The target was a beta-lactamase hydrolase domain-containing protein from Stutzerimonas nitrititolerans.

Target sequence: MDIPIVRHDDAFATTGQLCLHDLDRVVAAGFRSILCNRPDGEGGAEQPGSEALSVRAEQLGLAFAYLPIPSVDVGEDEVRAFARVLELLPKPVLAFCRTGRRSSRLHERYLADFTSYAAPRVQESAC

Starting nanobody, numbered sequentially along the chain: QVQLQESGGGLVQPGGSLRLSCAASGSISSSLVLGWYRQAPGKQREQVATIIAGGSTLYADSVKGRFTISRDNAKNTVYLQMNSLKPEDTAVYYCNAEGFRSGYPPYDSWGQGTQVTVSS

Co-folded model of the target and the binder:
């Protein structure tokens, strides 16, 4: 990988834009999932599409989620969606955007605001 | 708000197959999570198979290799192909769709359930 990985805890790390050839190294580094936080088209024609990354990830046995975040000024609904995706993805997760800042901001907000929010989905029971 | 309706449940012998369908009243193409859950009598509801935004599929360990989740966005339908069924798969199966999209209200919709019974 051409860019550094920042490990936040045992379950979550961030990095900048991944390319298709990086995904072999993501597997070798022990990650089980990739989370794409960079909106498709943001970097123009040079940006790898999330769908192409997802196909390659699946071929390598990596889980892949696409949760585009357009800015570091993340809202409550975005943090809630992040918490849900993080609950579902096999750990450890490597999240990315252009530089990793948006992905790191999501995780900071998640730890501060929604640590219990990732509780399992439970349908309301009849009494 | 998306309404969901399951179908395709029934009685089947061990080793048999069933295909469940979940028809949605609206578009599911932007859903954050689409999935199947099940609840056996006296047990908590558990995740069976999930499609996350971006297309990855996730399975409970107990069904890996036997069940396949898929979707048809043109028909607004989610499917669960269940092969090599075991008595332990007996449960009510529920379809779920969770939506998040910037600028739209979030939703968390559940179907009414369809019974799957695996019995000799």

All structures and effects on binding described here were computed, not measured in a laboratory.

## Candidate 1

The variant with L to F at position 32 and F to M at position 100 was predicted to preserve affinity. Binder F32 kept leucine's packing against target A81 and R84 but lost V85, while M100 retained target D77 and A81 without reaching L67 or E78. These losses were apparently tolerable, but the starting design remained the incumbent.

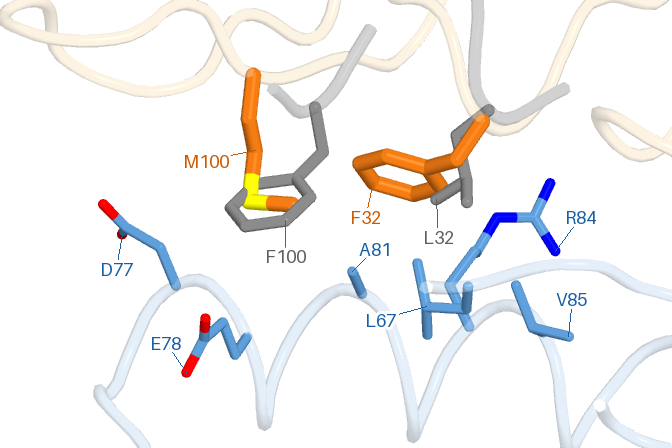
Binder mutations L32F and F100M near target L67, A81 and R84, with old side chains gray, new ones orange and target residues blue. Throughout, dashed lines are the polar contacts of just the one model drawn; only those that persist from model to model count as bonds in the text.

## Candidate 2

Applied to CDR2, I to D at position 52 and S to T at position 56 were predicted to be highly detrimental. Binder I52 had packed against target A65, L88 and L89, and S56 had hydrogen-bonded to the target's F64 backbone. The variant could not be placed reliably, perhaps because burying a charge among hydrophobic residues is costly.

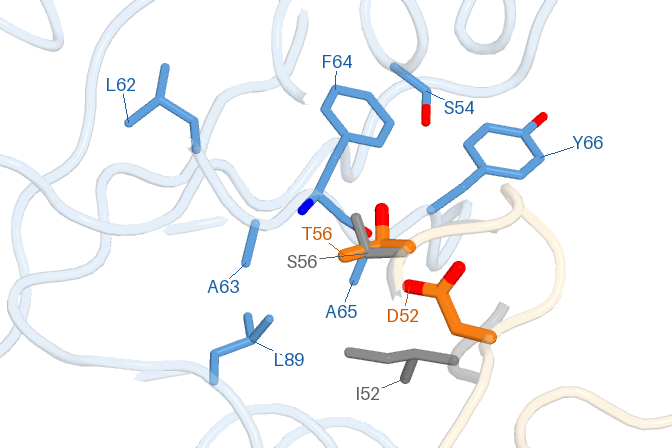
I52D and S56T overlaid on the earlier pose, near target F64, A65 and L89.

## Candidate 3

V to I at position 33 with P to D at position 106 was a predicted regression from the incumbent. Binder V33 had rested on target L88, and P106 had grazed target D77. No dependable pose emerged, though repulsion between the new aspartate and D77 was a plausible cause.

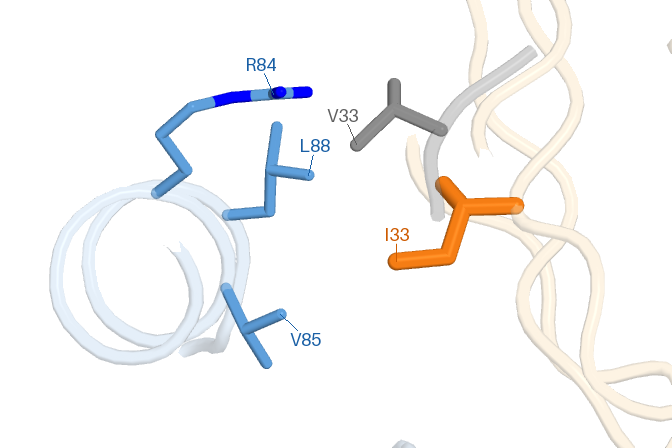
V33I beside target R84, V85 and L88.

## Candidate 4

For F to W at position 100 and P to S at position 106, the prediction was essentially unchanged affinity. Of phenylalanine's target partners, binder W100 kept only A81, and S106 made no lasting contact. Position 100 again seemed tolerant of another large hydrophobic residue, and the incumbent stayed.

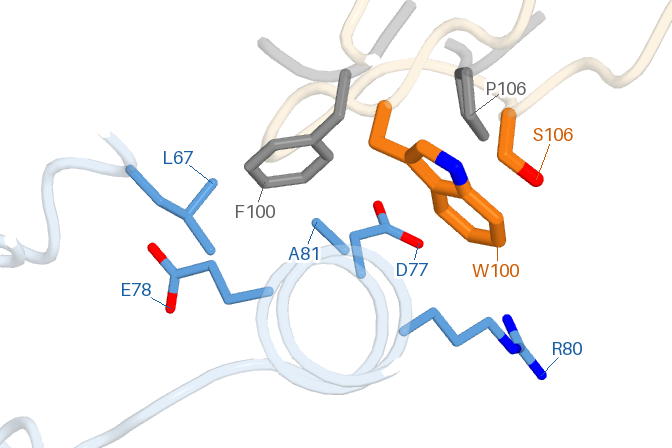
F100W and P106S near target L67, D77, E78 and A81.

## Candidate 5

With G to I at position 54 and S to D at position 56, affinity was expected to fall sharply. Binder G54 had hydrogen-bonded through its backbone to target S54, while binder S56 lay against target A63 and F64. The variant's placement was uncertain; this close approach may have left little room for bulk or charge.

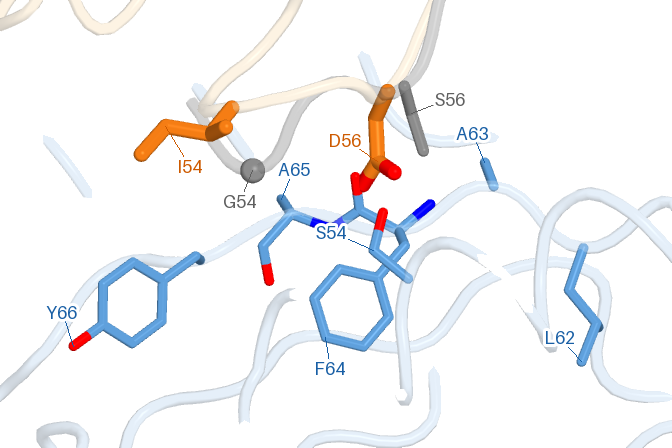
G54I and S56D overlaid on the earlier pose, near target S54, A63 and F64.

## Candidate 6

The variant with V to W at position 33 and I to Y at position 52 was predicted to lower affinity greatly. Both original binder residues had touched target L88. No convincing complex formed in the model, suggesting that the aromatic rings overfilled space suited to aliphatic side chains.

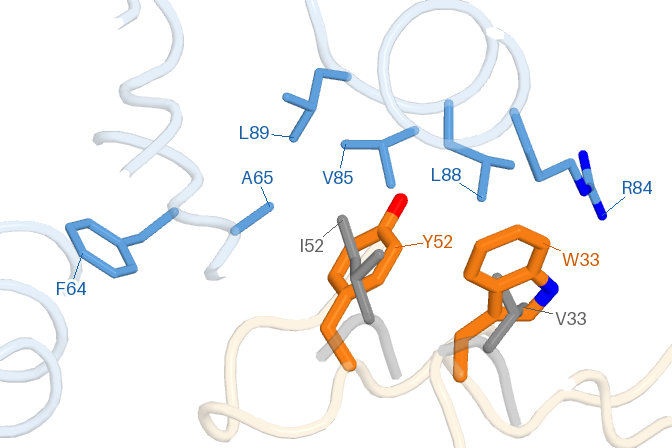
V33W and I52Y overlaid on the earlier pose, near target A65, V85, L88 and L89.

## Candidate 7

Introducing G to A at position 54 and L to N at position 58 was predicted to harm binding severely, and left the pose unresolved. Binder L58 had covered target L88 and P90, a nonpolar surface ill suited to asparagine. Alanine may also have strained the CDR2 turn, since glycine permits backbone angles that other residues resist.

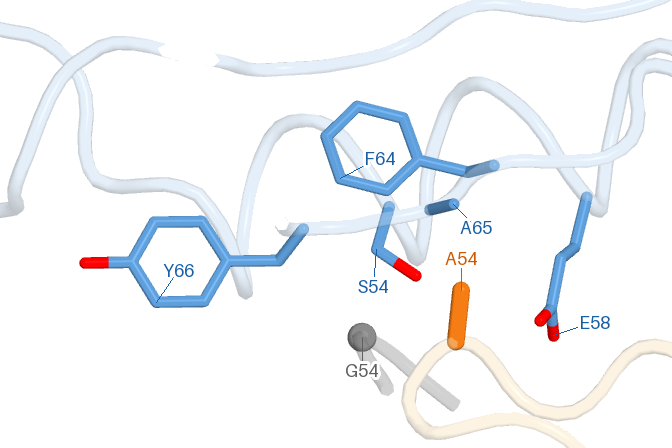
G54A near target S54, F64 and Y66.

## Candidate 8

S to D at position 56 with L to V at position 58 marked a large predicted step back, with no trustworthy pose. Aspartate lacks the hydroxyl serine could donate to the target's F64 backbone, and valine may have been too short to cover target L88 and P90.

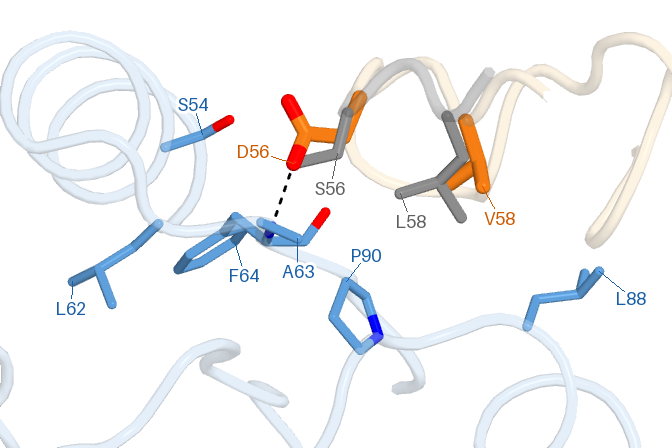
S56D and L58V near target F64, L88 and P90.

## Candidate 9

For E to Y at position 98 and Y to E at position 104, the prediction was a large gain of affinity. Binder E98 had formed a salt bridge with target R84. Y98 instead packed against A81 and R84, and binder D108 took over the salt bridge, so the arginine plausibly gained an aromatic neighbor while keeping a charge partner. The gain came despite losing the backbone bond between binder A53 and target Y66. Position 104 had no stable contact before or after, but its contribution could not be separated. Both mutations entered the new incumbent.

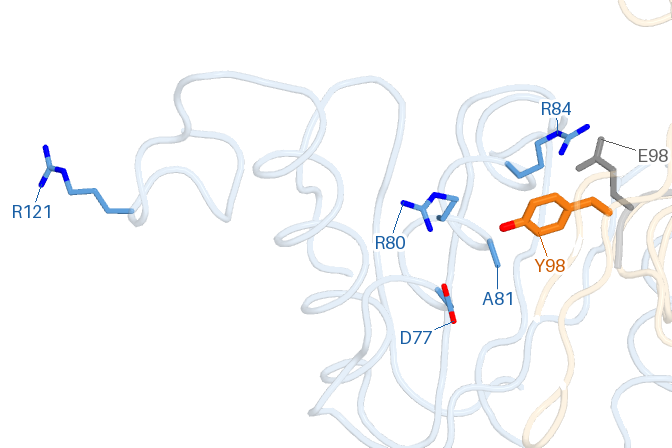
E98Y near target R80, A81 and R84.

## Candidate 10

Given I to F at position 52 and L to W at position 58, affinity was expected to drop steeply. Binder I52 had contacted target A65 and L88, and binder L58 had contacted L88, L89 and P90. The aromatic variant found no clear pose, suggesting that shape mattered here as well as hydrophobicity.

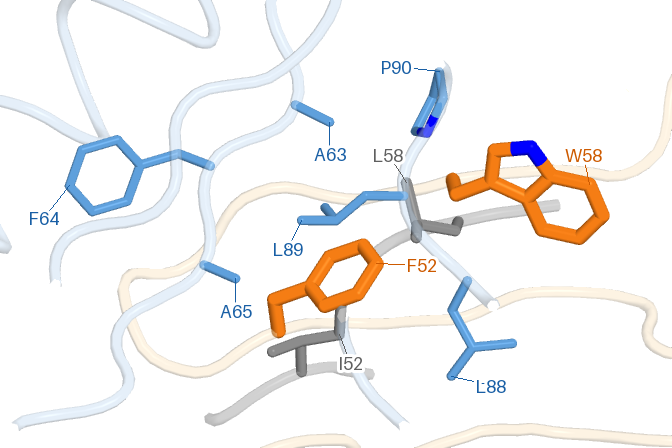
I52F and L58W near target A65, L88, L89 and P90.

## Candidate 11

The variant with S to R at position 56 and L to Q at position 58 was modelled as strongly affinity-lowering, and its position was uncertain. Long arginine may have disrupted serine's hydrogen bonds to the target's F64 backbone, while glutamine offered a polar group to the hydrophobic patch around target L88.

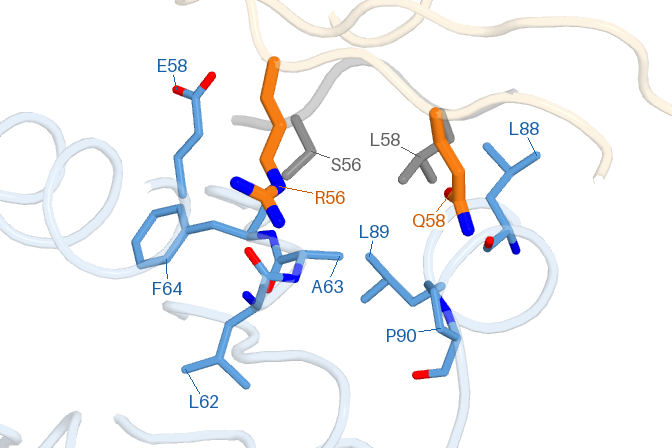
S56R and L58Q overlaid on the earlier pose, near target F64, L88 and P90.

## Candidate 12

Applied to the incumbent, V to L at position 33 and Y to W at position 98 were predicted to be very damaging. Binder V33 had met target L88, and Y98 had met A81 and R84. Without a reliable new pose, altered branching and a larger ring both remained possible causes.

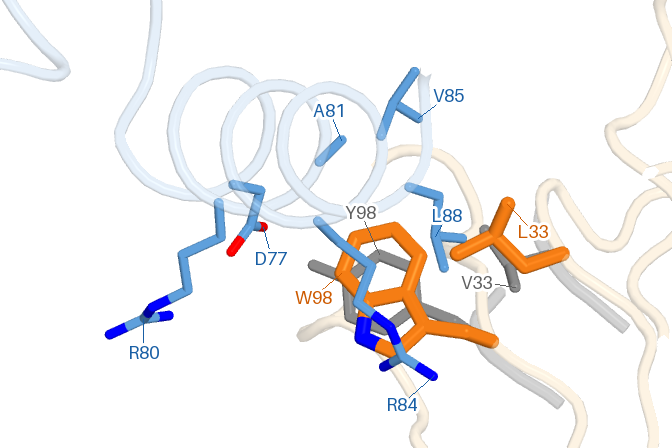
V33L and Y98W near target A81, R84 and L88.

## Candidate 13

G to A at position 55 with S to Y at position 56 was a major predicted regression. Binder position 55 touched the target only lightly either way. Y56 packed against target A63 and P90 but lost serine's hydrogen bonds to F64, and binder I52 left target A65. The ring may have pushed CDR2 off the target strand.

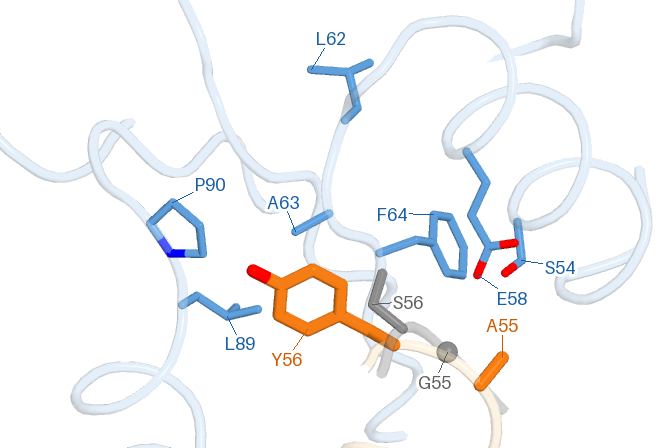
G55A and S56Y near target A63, F64 and P90.

## Candidate 14

For V to I at position 33 and P to S at position 106, the prediction was a gain of affinity. Binder I33 kept target L88 and also reached R84, while S106 replaced proline's packing on target D77 with a hydrogen bond. Binder S102 gained a hydrogen bond to target E78, although L32 lost target A81. Comparison with candidate 3 suggested that serine suited this acidic area better than aspartate, but the backgrounds differed. The pair was carried into the new incumbent.

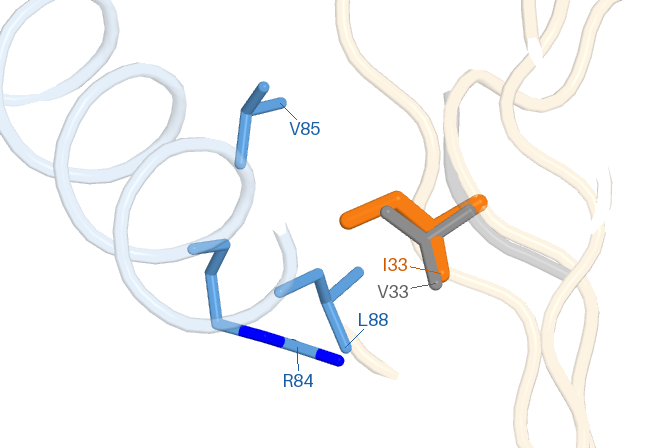
V33I next to target R84, V85 and L88.

## Candidate 15

With I to F at position 33 and P to F at position 105, affinity was expected to decrease greatly. Binder F33 added contact with target V85, but binder Q47 and I52 lost target L88, and L32 lost target L67. Position 105 still only brushed target D77. The ring at position 33 may have displaced its neighbors.

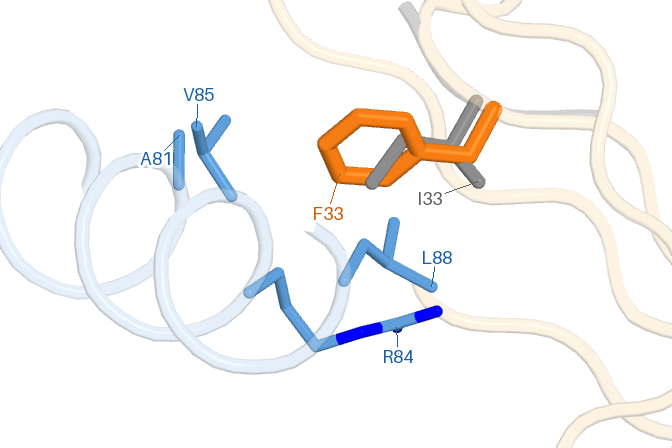
I33F near target R84, V85 and L88.

## Candidate 16

The variant with Y to Q at position 98 and E to H at position 104 was predicted to weaken binding substantially. Binder Q98 hydrogen-bonded to target R84 but gave up A81, and H104 lost glutamate's faint contact with target D77. Binder N96 lost its bond to R84, and Q47 and T50 left target L88. An amide seemed a poor substitute for the ring, though position 104 may have contributed.

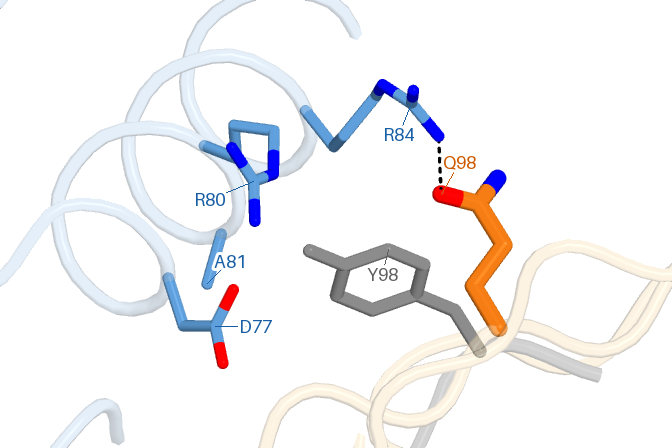
Y98Q near target A81 and R84.

## Candidate 17

Introducing T to A at position 57 and G to D at position 99 was predicted to benefit binding. Neither position touched the target consistently, before or after, so any effect was presumably indirect. Binder L32 regained target A81 and I52 gained V85 and L89, while binder T50 lost L88 and S56 lost A63 and its backbone pairing with F64. Both mutations were kept.

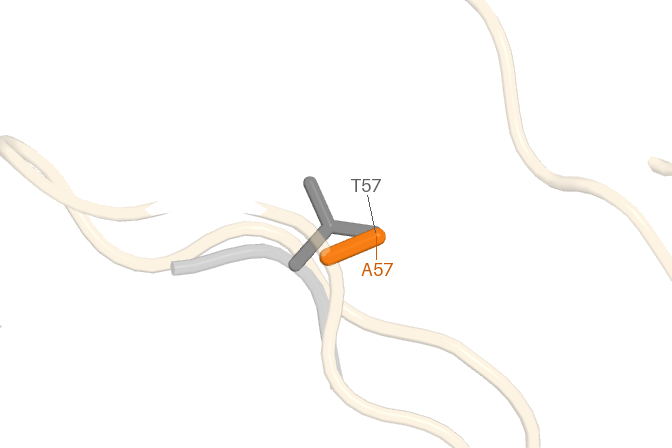
T57A, with no target residue close enough to be drawn.

## The resulting design

Candidate 17 was the best overall, with a confidently modelled interface and far better predicted binding than the start. It carried the mutations of candidates 9, 14 and 17.

Final sequence: QVQLQESGGGLVQPGGSLRLSCAASGSISSSLILGWYRQAPGKQREQVATIIAGGSALYADSVKGRFTISRDNAKNTVYLQMNSLKPEDTAVYYCNAYDFRSGEPSYDSWGQGTQVTVSS

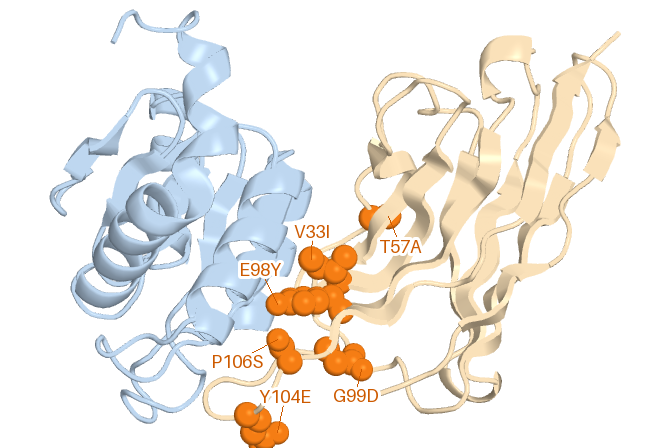
The final complex, with the target pale blue, the binder pale orange and side chains differing from the start as orange spheres.

## What the target wanted

Because mutations came in pairs, individual preferences remained inferences. The predictions favored aliphatic binder residues L32, I33, I52 and L58 across the hydrophobic surface around target V85, L88 and P90. Target R84 was best served by binder Y98 for packing, D108 for charge and N96 for hydrogen bonding. Binder F100 covered target L67, I69 and A81, with methionine or tryptophan tolerated, while serines 102 and 106 suited the acidic target E78 and D77.

In CDR2, the predictions favored small residues: binder A53 and G54 made backbone bonds to target Y66 and S54, and binder S56 finally bonded to target E58. They argued against aromatic rings at binder positions 33, 52 and 58, polar substitutes at 52 and 58, enlarging 54 to 56, and aspartate beside target D77.